# Fitting a small helical binder to a DUF2007 protein

The surface in question is made of two helical stretches of a DUF2007 domain-containing protein from a Poribacteria bacterium. One lies midway along the sequence, and the other runs into the end of the chain. Together they present a mix of hydrophobic, polar and charged side chains.

Target sequence: MPFCPDCRTTFQEDVLTCHKCHVDLLPDLAPAQVSEYVNWQIVCSVPNEVAGYILRSVLEDEGLQVYLHSHEMSFYGGIKGHPGKSEWGDIFVPADSVRHAQDCIKAYYDSLK

Starting binder, 63 residues: QPIREEIRRLREELRELYRRIEEFLRRNGGSMSAAQRARLRELIKEFRRILYQLRRARRRAAQ

All structures here are computed, and every change in binding reflects how a structure prediction model rates the interface, with nothing measured. Each trial makes one mutation in the current lead, the best binder so far. The starting design fills that role first, although the model cannot place it confidently on the target.

## 1. What does F47D do?

Predicted binding is reduced. The mutation trades an aromatic ring in the binder's second helix for a short, acidic side chain. Neither version has a reliable pose, so contacts cannot explain the drop.

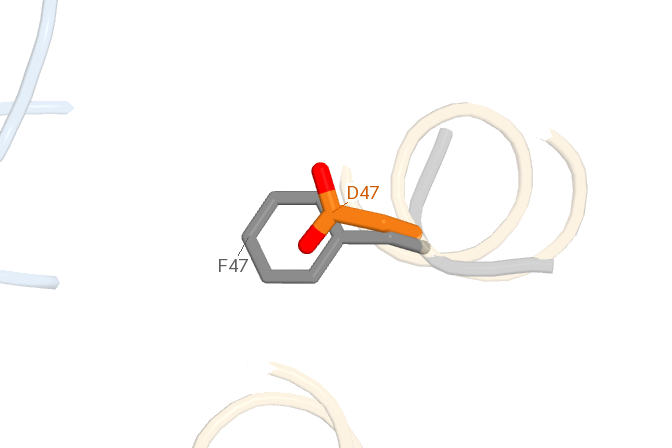
F47D, with the old binder laid onto the new pose and no target residue close enough to draw; close-ups show old side chains in gray, new ones in orange and target residues in blue. Only one of the repeated predictions is pictured each time, with dashes for its possible hydrogen bonds; some don't hold up in repeat predictions, and the text doesn't count them.

## 2. How does R48W fare?

It too reduces predicted binding. A bulky tryptophan replaces a flexible, positive arginine in the second helix, but placement remains uncertain and offers no explanation. The starting design stays the lead.

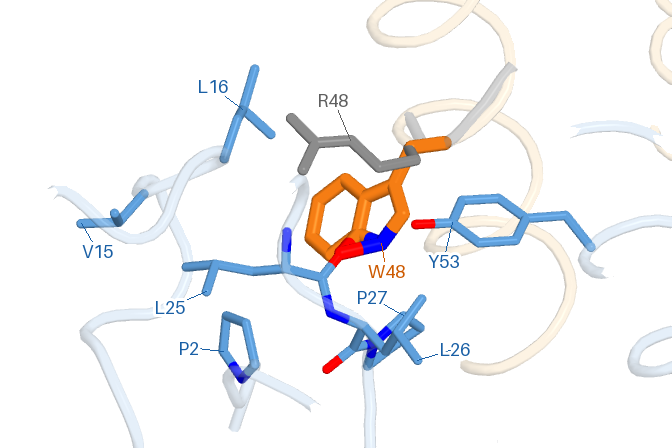
R48W, old binder overlaid on the new pose, with target residues including V15, L16 and Y53.

## 3. What happens with R58K?

Predicted binding is greatly improved, and R58K is carried forward. The binder now has a confident pose, in which K58, late in the second helix, hydrogen-bonds to the backbone of target D110, S111 and K113.

These residues lie where the target's last helix ends, a place where backbone carbonyls are typically free to accept hydrogen bonds. Arginine is also positive, so the likely advantage is shape: lysine's compact tip may fit among them better.

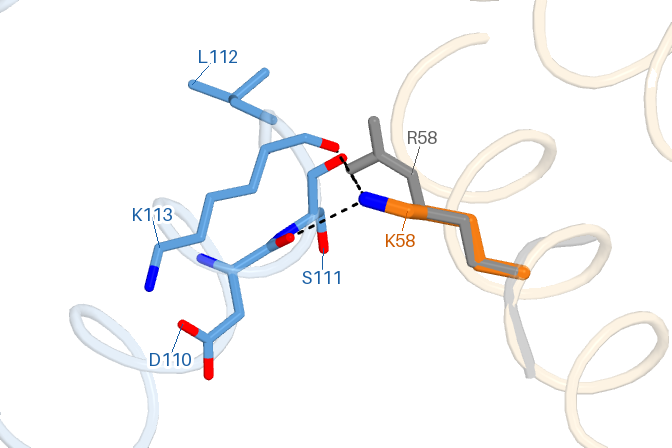
R58K, old binder overlaid on the new pose, beside target D110, S111, L112 and K113.

## 4. What comes of L25I?

Predicted binding is sharply reduced. In the binder's first helix, leucine and isoleucine both rest against target E49, V50 and Y53, and the variant even adds a contact between binder I44 and target I54. The contacts do not explain the loss, though isoleucine branches closer to the backbone and may fit less comfortably.

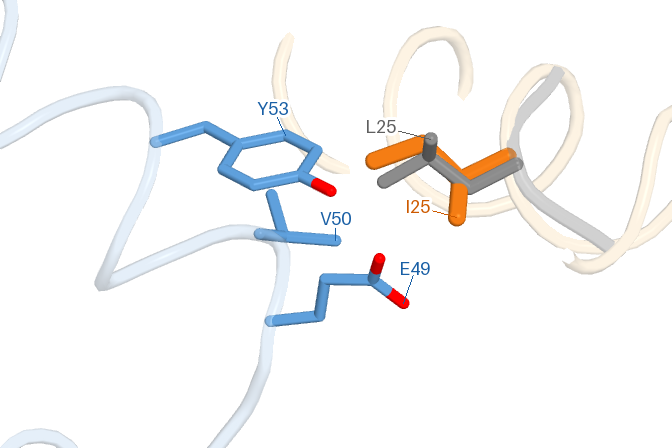
L25I against target E49, V50 and Y53.

## 5. And the same swap in the second helix, L51I?

Here too, predicted binding is much reduced. Binder L51 leans on target Y108, whereas the isoleucine variant has no dependable pose. The two side chains are equally large and similarly hydrophobic, which suggests that leucine's shape matters.

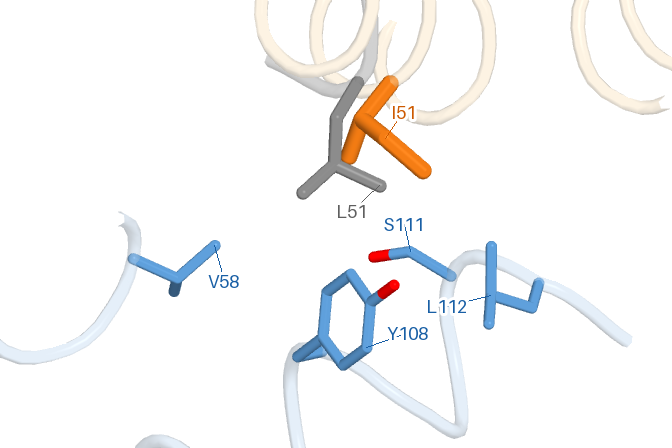
L51I near target V58, Y108, S111 and L112.

## 6. What does L25K change?

It leaves predicted binding heavily reduced. Leucine's contacts with target E49, V50 and Y53 give way to an uncertain pose. Lysine could in principle pair with the glutamate, but its charge probably suits the valine and tyrosine poorly. Given the isoleucine result, this spot seems selective about both shape and chemistry.

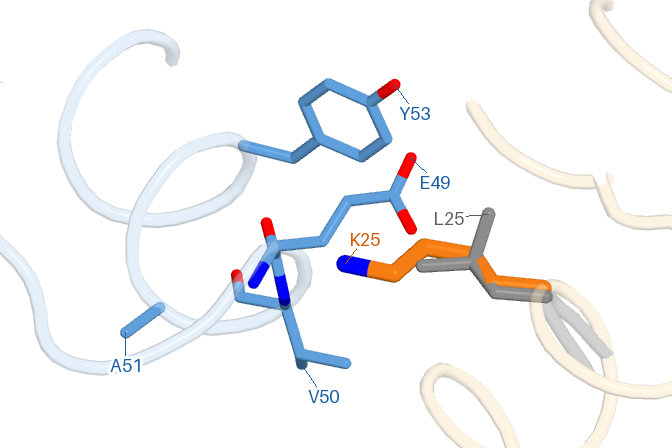
L25K, laid onto the earlier pose, with target E49, V50, A51 and Y53.

## 7. What is the effect of I21M?

Predicted binding is strongly reduced. This first-helix position touches target V50 and I54 with either residue, and binder R11 gains a contact with target K113. No lost contact accounts for the result; flexible methionine may simply make a looser fit than isoleucine.

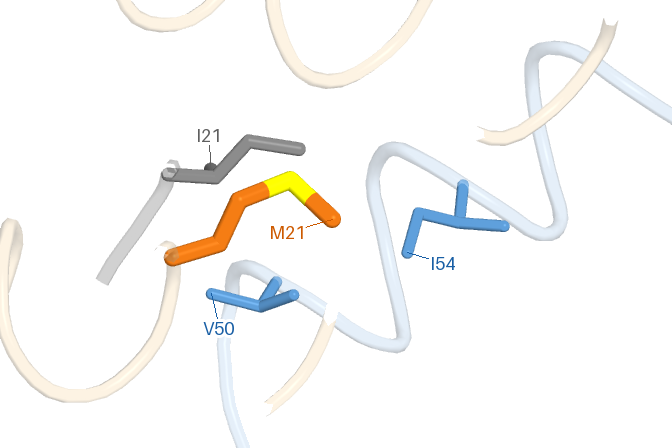
I21M beside target V50 and I54.

## 8. Where does L51P lead?

It leads to greatly reduced predicted binding. Position 51 exchanges target Y108 for L112, and hydrogen bonds disappear from binder Y52 to target D61, binder R55 to target S111, and binder K58 to the target D110 backbone. Proline disrupts helical hydrogen bonding, so it plausibly distorts this whole stretch of the binder.

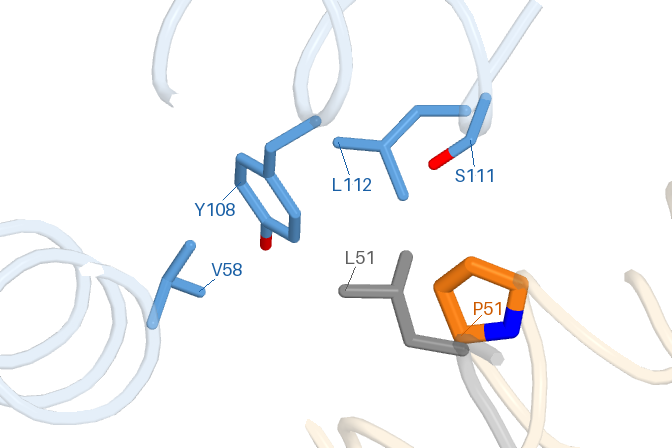
L51P with target V58, Y108, S111 and L112.

## 9. What does Y18E do?

Predicted binding is improved, and Y18E joins R58K in the current lead. The tyrosine, in the first helix, hydrogen-bonds to target N48 and lies against V50 and I54. Glutamate only grazes target V50.

The lost contacts do not explain the gain. Perhaps the ring crowds the interface, or perhaps glutamate steadies a binder helix rich in arginine.

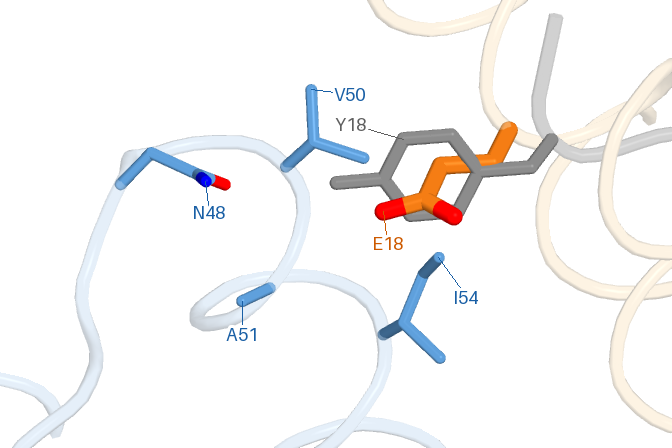
Y18E near target N48, V50, A51 and I54.

## 10. How does R55I turn out?

With isoleucine here, predicted binding is reduced. Binder R55, in the second helix, hydrogen-bonds to target S111. Isoleucine still touches the serine, but its side chain cannot make that bond, and binder I21 also loses contact with target I54. A polar partner appears to suit the serine better.

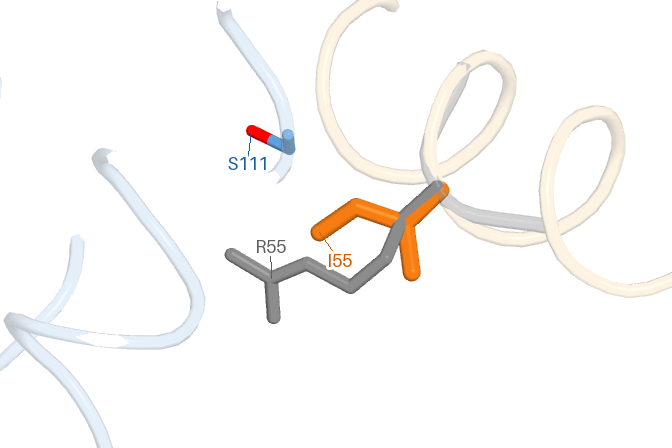
R55I, old binder overlaid on the new pose, next to target S111.

## 11. What follows from E22I?

Predicted binding is severely reduced. Binder E22, in the first helix, sits against target V50, so a hydrophobic replacement might look natural, yet the model can no longer settle on a pose. That contact alone does not explain why. Glutamate may contribute by touching the valine with its stem while keeping its charge in water.

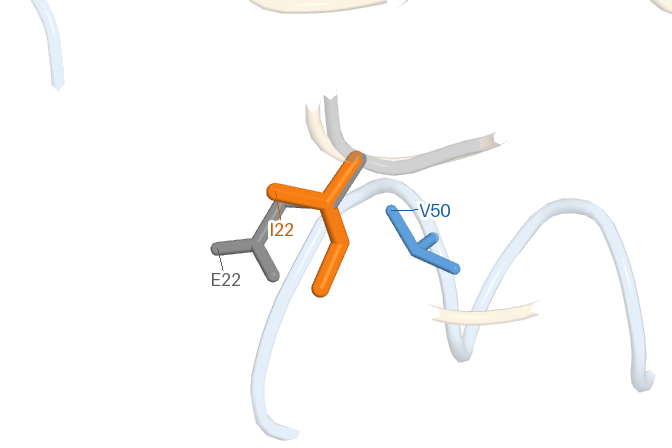
E22I, laid onto the earlier pose, beside target V50.

## 12. What about L54N?

The result is much reduced predicted binding. Binder L54, in the second helix, only brushes target S111, while asparagine hydrogen-bonds to its backbone. Binder I44 also gains contact with target I54, and binder L51 with target S111.

These additions leave the drop unexplained. Asparagine is a poorer helix former and less hydrophobic than leucine, so the cost may lie within the binder itself.

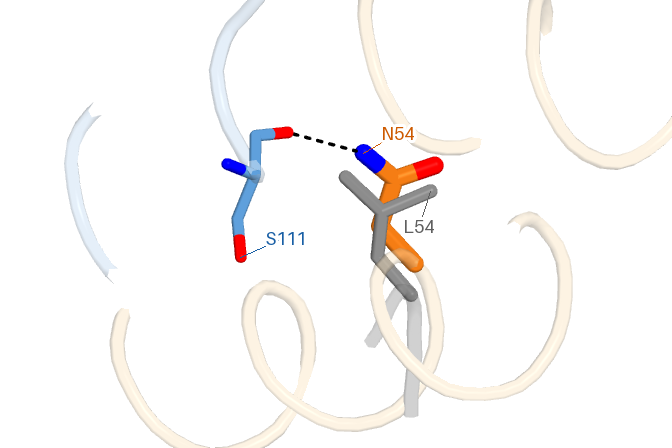
L54N next to target S111.

## 13. How does F47K affect things?

Predicted binding is sharply reduced. In the current lead, binder F47 rests on target I54; with lysine, the pose becomes unreliable. Both aspartate and lysine have now fared worse here, which suggests that this hydrophobic neighborhood is a poor home for either charge.

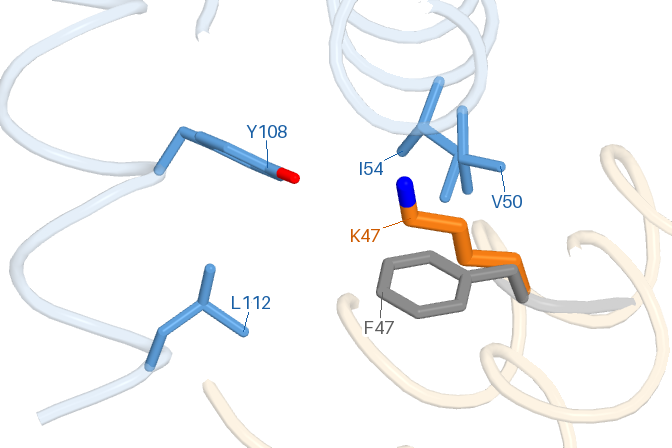
F47K, laid onto the earlier pose, among target V50, I54, Y108 and L112.

## 14. What happens with Y52L?

This mutation greatly reduces predicted binding. Binder Y52, in the second helix, hydrogen-bonds to target D61, and the leucine variant cannot be placed with confidence. Leucine lacks both the hydroxyl and the aromatic ring, so either could be what is missed.

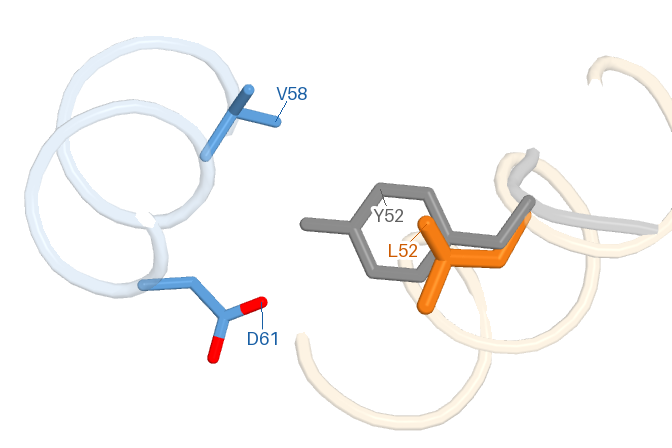
Y52L near target V58 and D61.

## 15. What does I44L bring?

Predicted binding is improved, and I44L is kept alongside Y18E and R58K. Isoleucine at this second-helix position touches target Y53, while leucine reaches I54 and S57 as well. Branching farther from the backbone probably lets it cover more of the target helix.

The hydrogen bond from binder Y52 to target D61 disappears, so that bond seems dispensable and may not be the whole story behind Y52L.

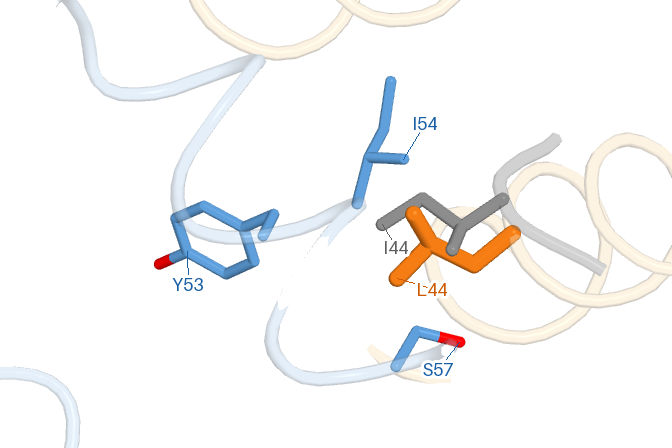
I44L against target Y53, I54 and S57.

## 16. What comes of F47Y?

Predicted binding is essentially unchanged, and the lead keeps phenylalanine. Either ring lies against target I54, and with tyrosine the bond from binder Y52 to target D61 returns without clear benefit. The position appears to tolerate a hydroxyl as long as the ring remains.

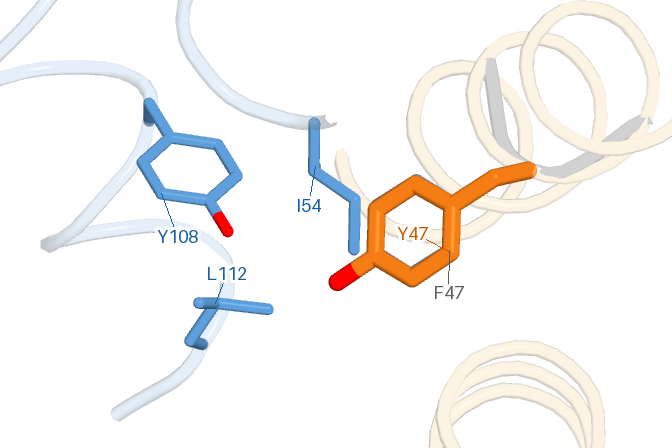
F47Y with target I54, Y108 and L112.

## 17. How does R11K compare?

It leaves predicted binding about the same, so R11 stays. From the first helix, arginine and lysine each hydrogen-bond to the backbone of target K113. Unlike position 58, this one seems content with either long, positive side chain.

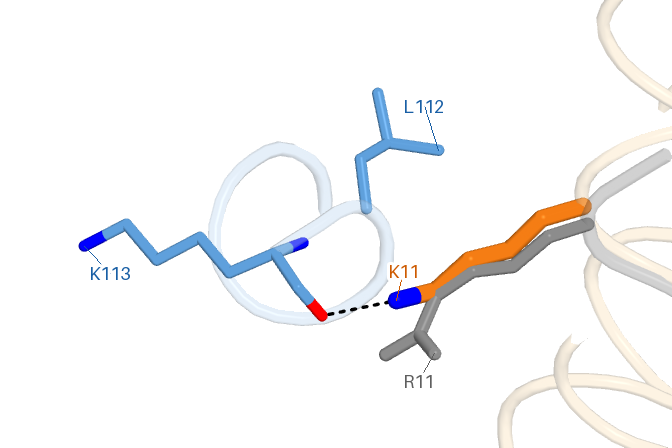
R11K beside target L112 and K113.

## 18. What does E12R do?

Predicted binding is virtually unchanged, and the mutation is not kept. Neither residue at this first-helix position makes steady contact with the target, which probably explains why reversing the charge matters so little.

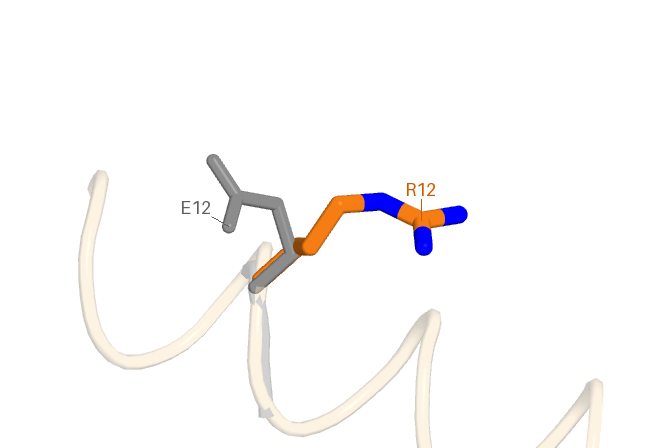
E12R, old binder overlaid on the new pose, with no target residue close enough to draw.

## 19. What is the effect of L44A?

Predicted binding is greatly reduced. Binder L44 spans target Y53, I54 and S57, but with alanine's lone methyl group there is no trustworthy pose. Of the residues tried here, the one with the broadest contact does best, suggesting that this patch needs filling.

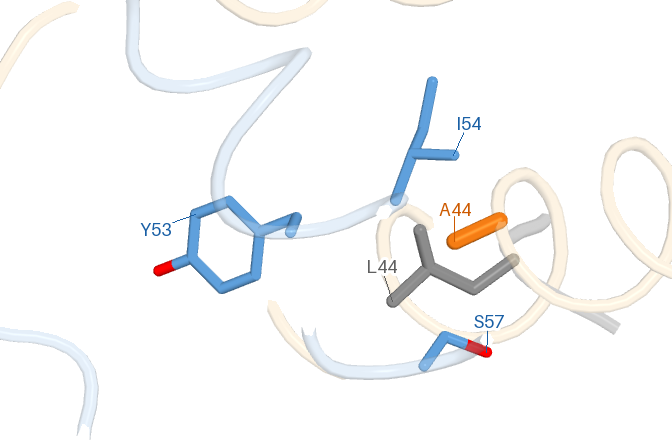
L44A near target Y53, I54 and S57.

## What this target wants from a binder

The best design overall carries Y18E, I44L and R58K. It has a confident modelled interface and far better predicted binding than the start.

Final binder: QPIREEIRRLREELRELERRIEEFLRRNGGSMSAAQRARLRELLKEFRRILYQLRRAKRRAAQ

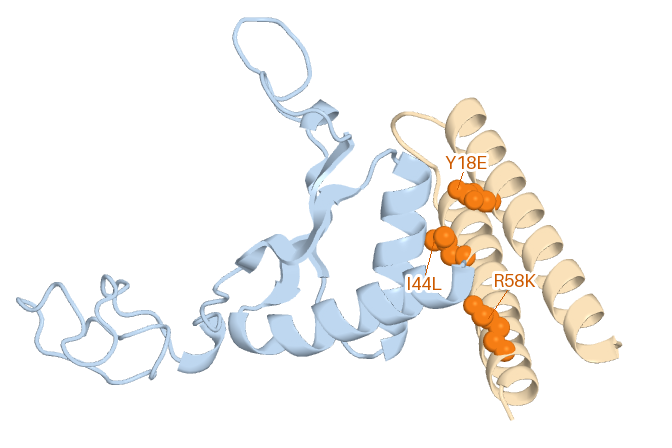
The whole final complex, with the target in pale blue, the binder in pale orange and side chains that differ from the start as orange spheres.

The predictions favor a well-fitted hydrophobic center. Binder I21, L25, L40, L44 and F47 cover the patch around target V50, Y53 and I54, while binder L51 meets target Y108. Leucine is preferred at 25, 44 and 51, isoleucine at 21, and an aromatic ring at 47. Position 40 is untested.

Around that center, the predictions favor polar side chains. The clearest case is lysine at 58, bonding to the backbone at the target's chain end, supported by arginine or lysine at 11 and by arginine at 55 facing target S111. Binder R48 hydrogen-bonds to target S57 and forms a salt bridge with D61, though its only replacement was tried before there was a confident pose. Glutamate is preferred at 18 and 22, tyrosine at 52 and leucine at 54, for reasons the contacts leave open.

The predictions disfavor charge at 25 or 47, a small side chain at 44, proline at 51 and hydrophobic replacements at 22 or 55. They also argue against treating leucine and isoleucine as interchangeable, or assuming that an extra contact makes a better design.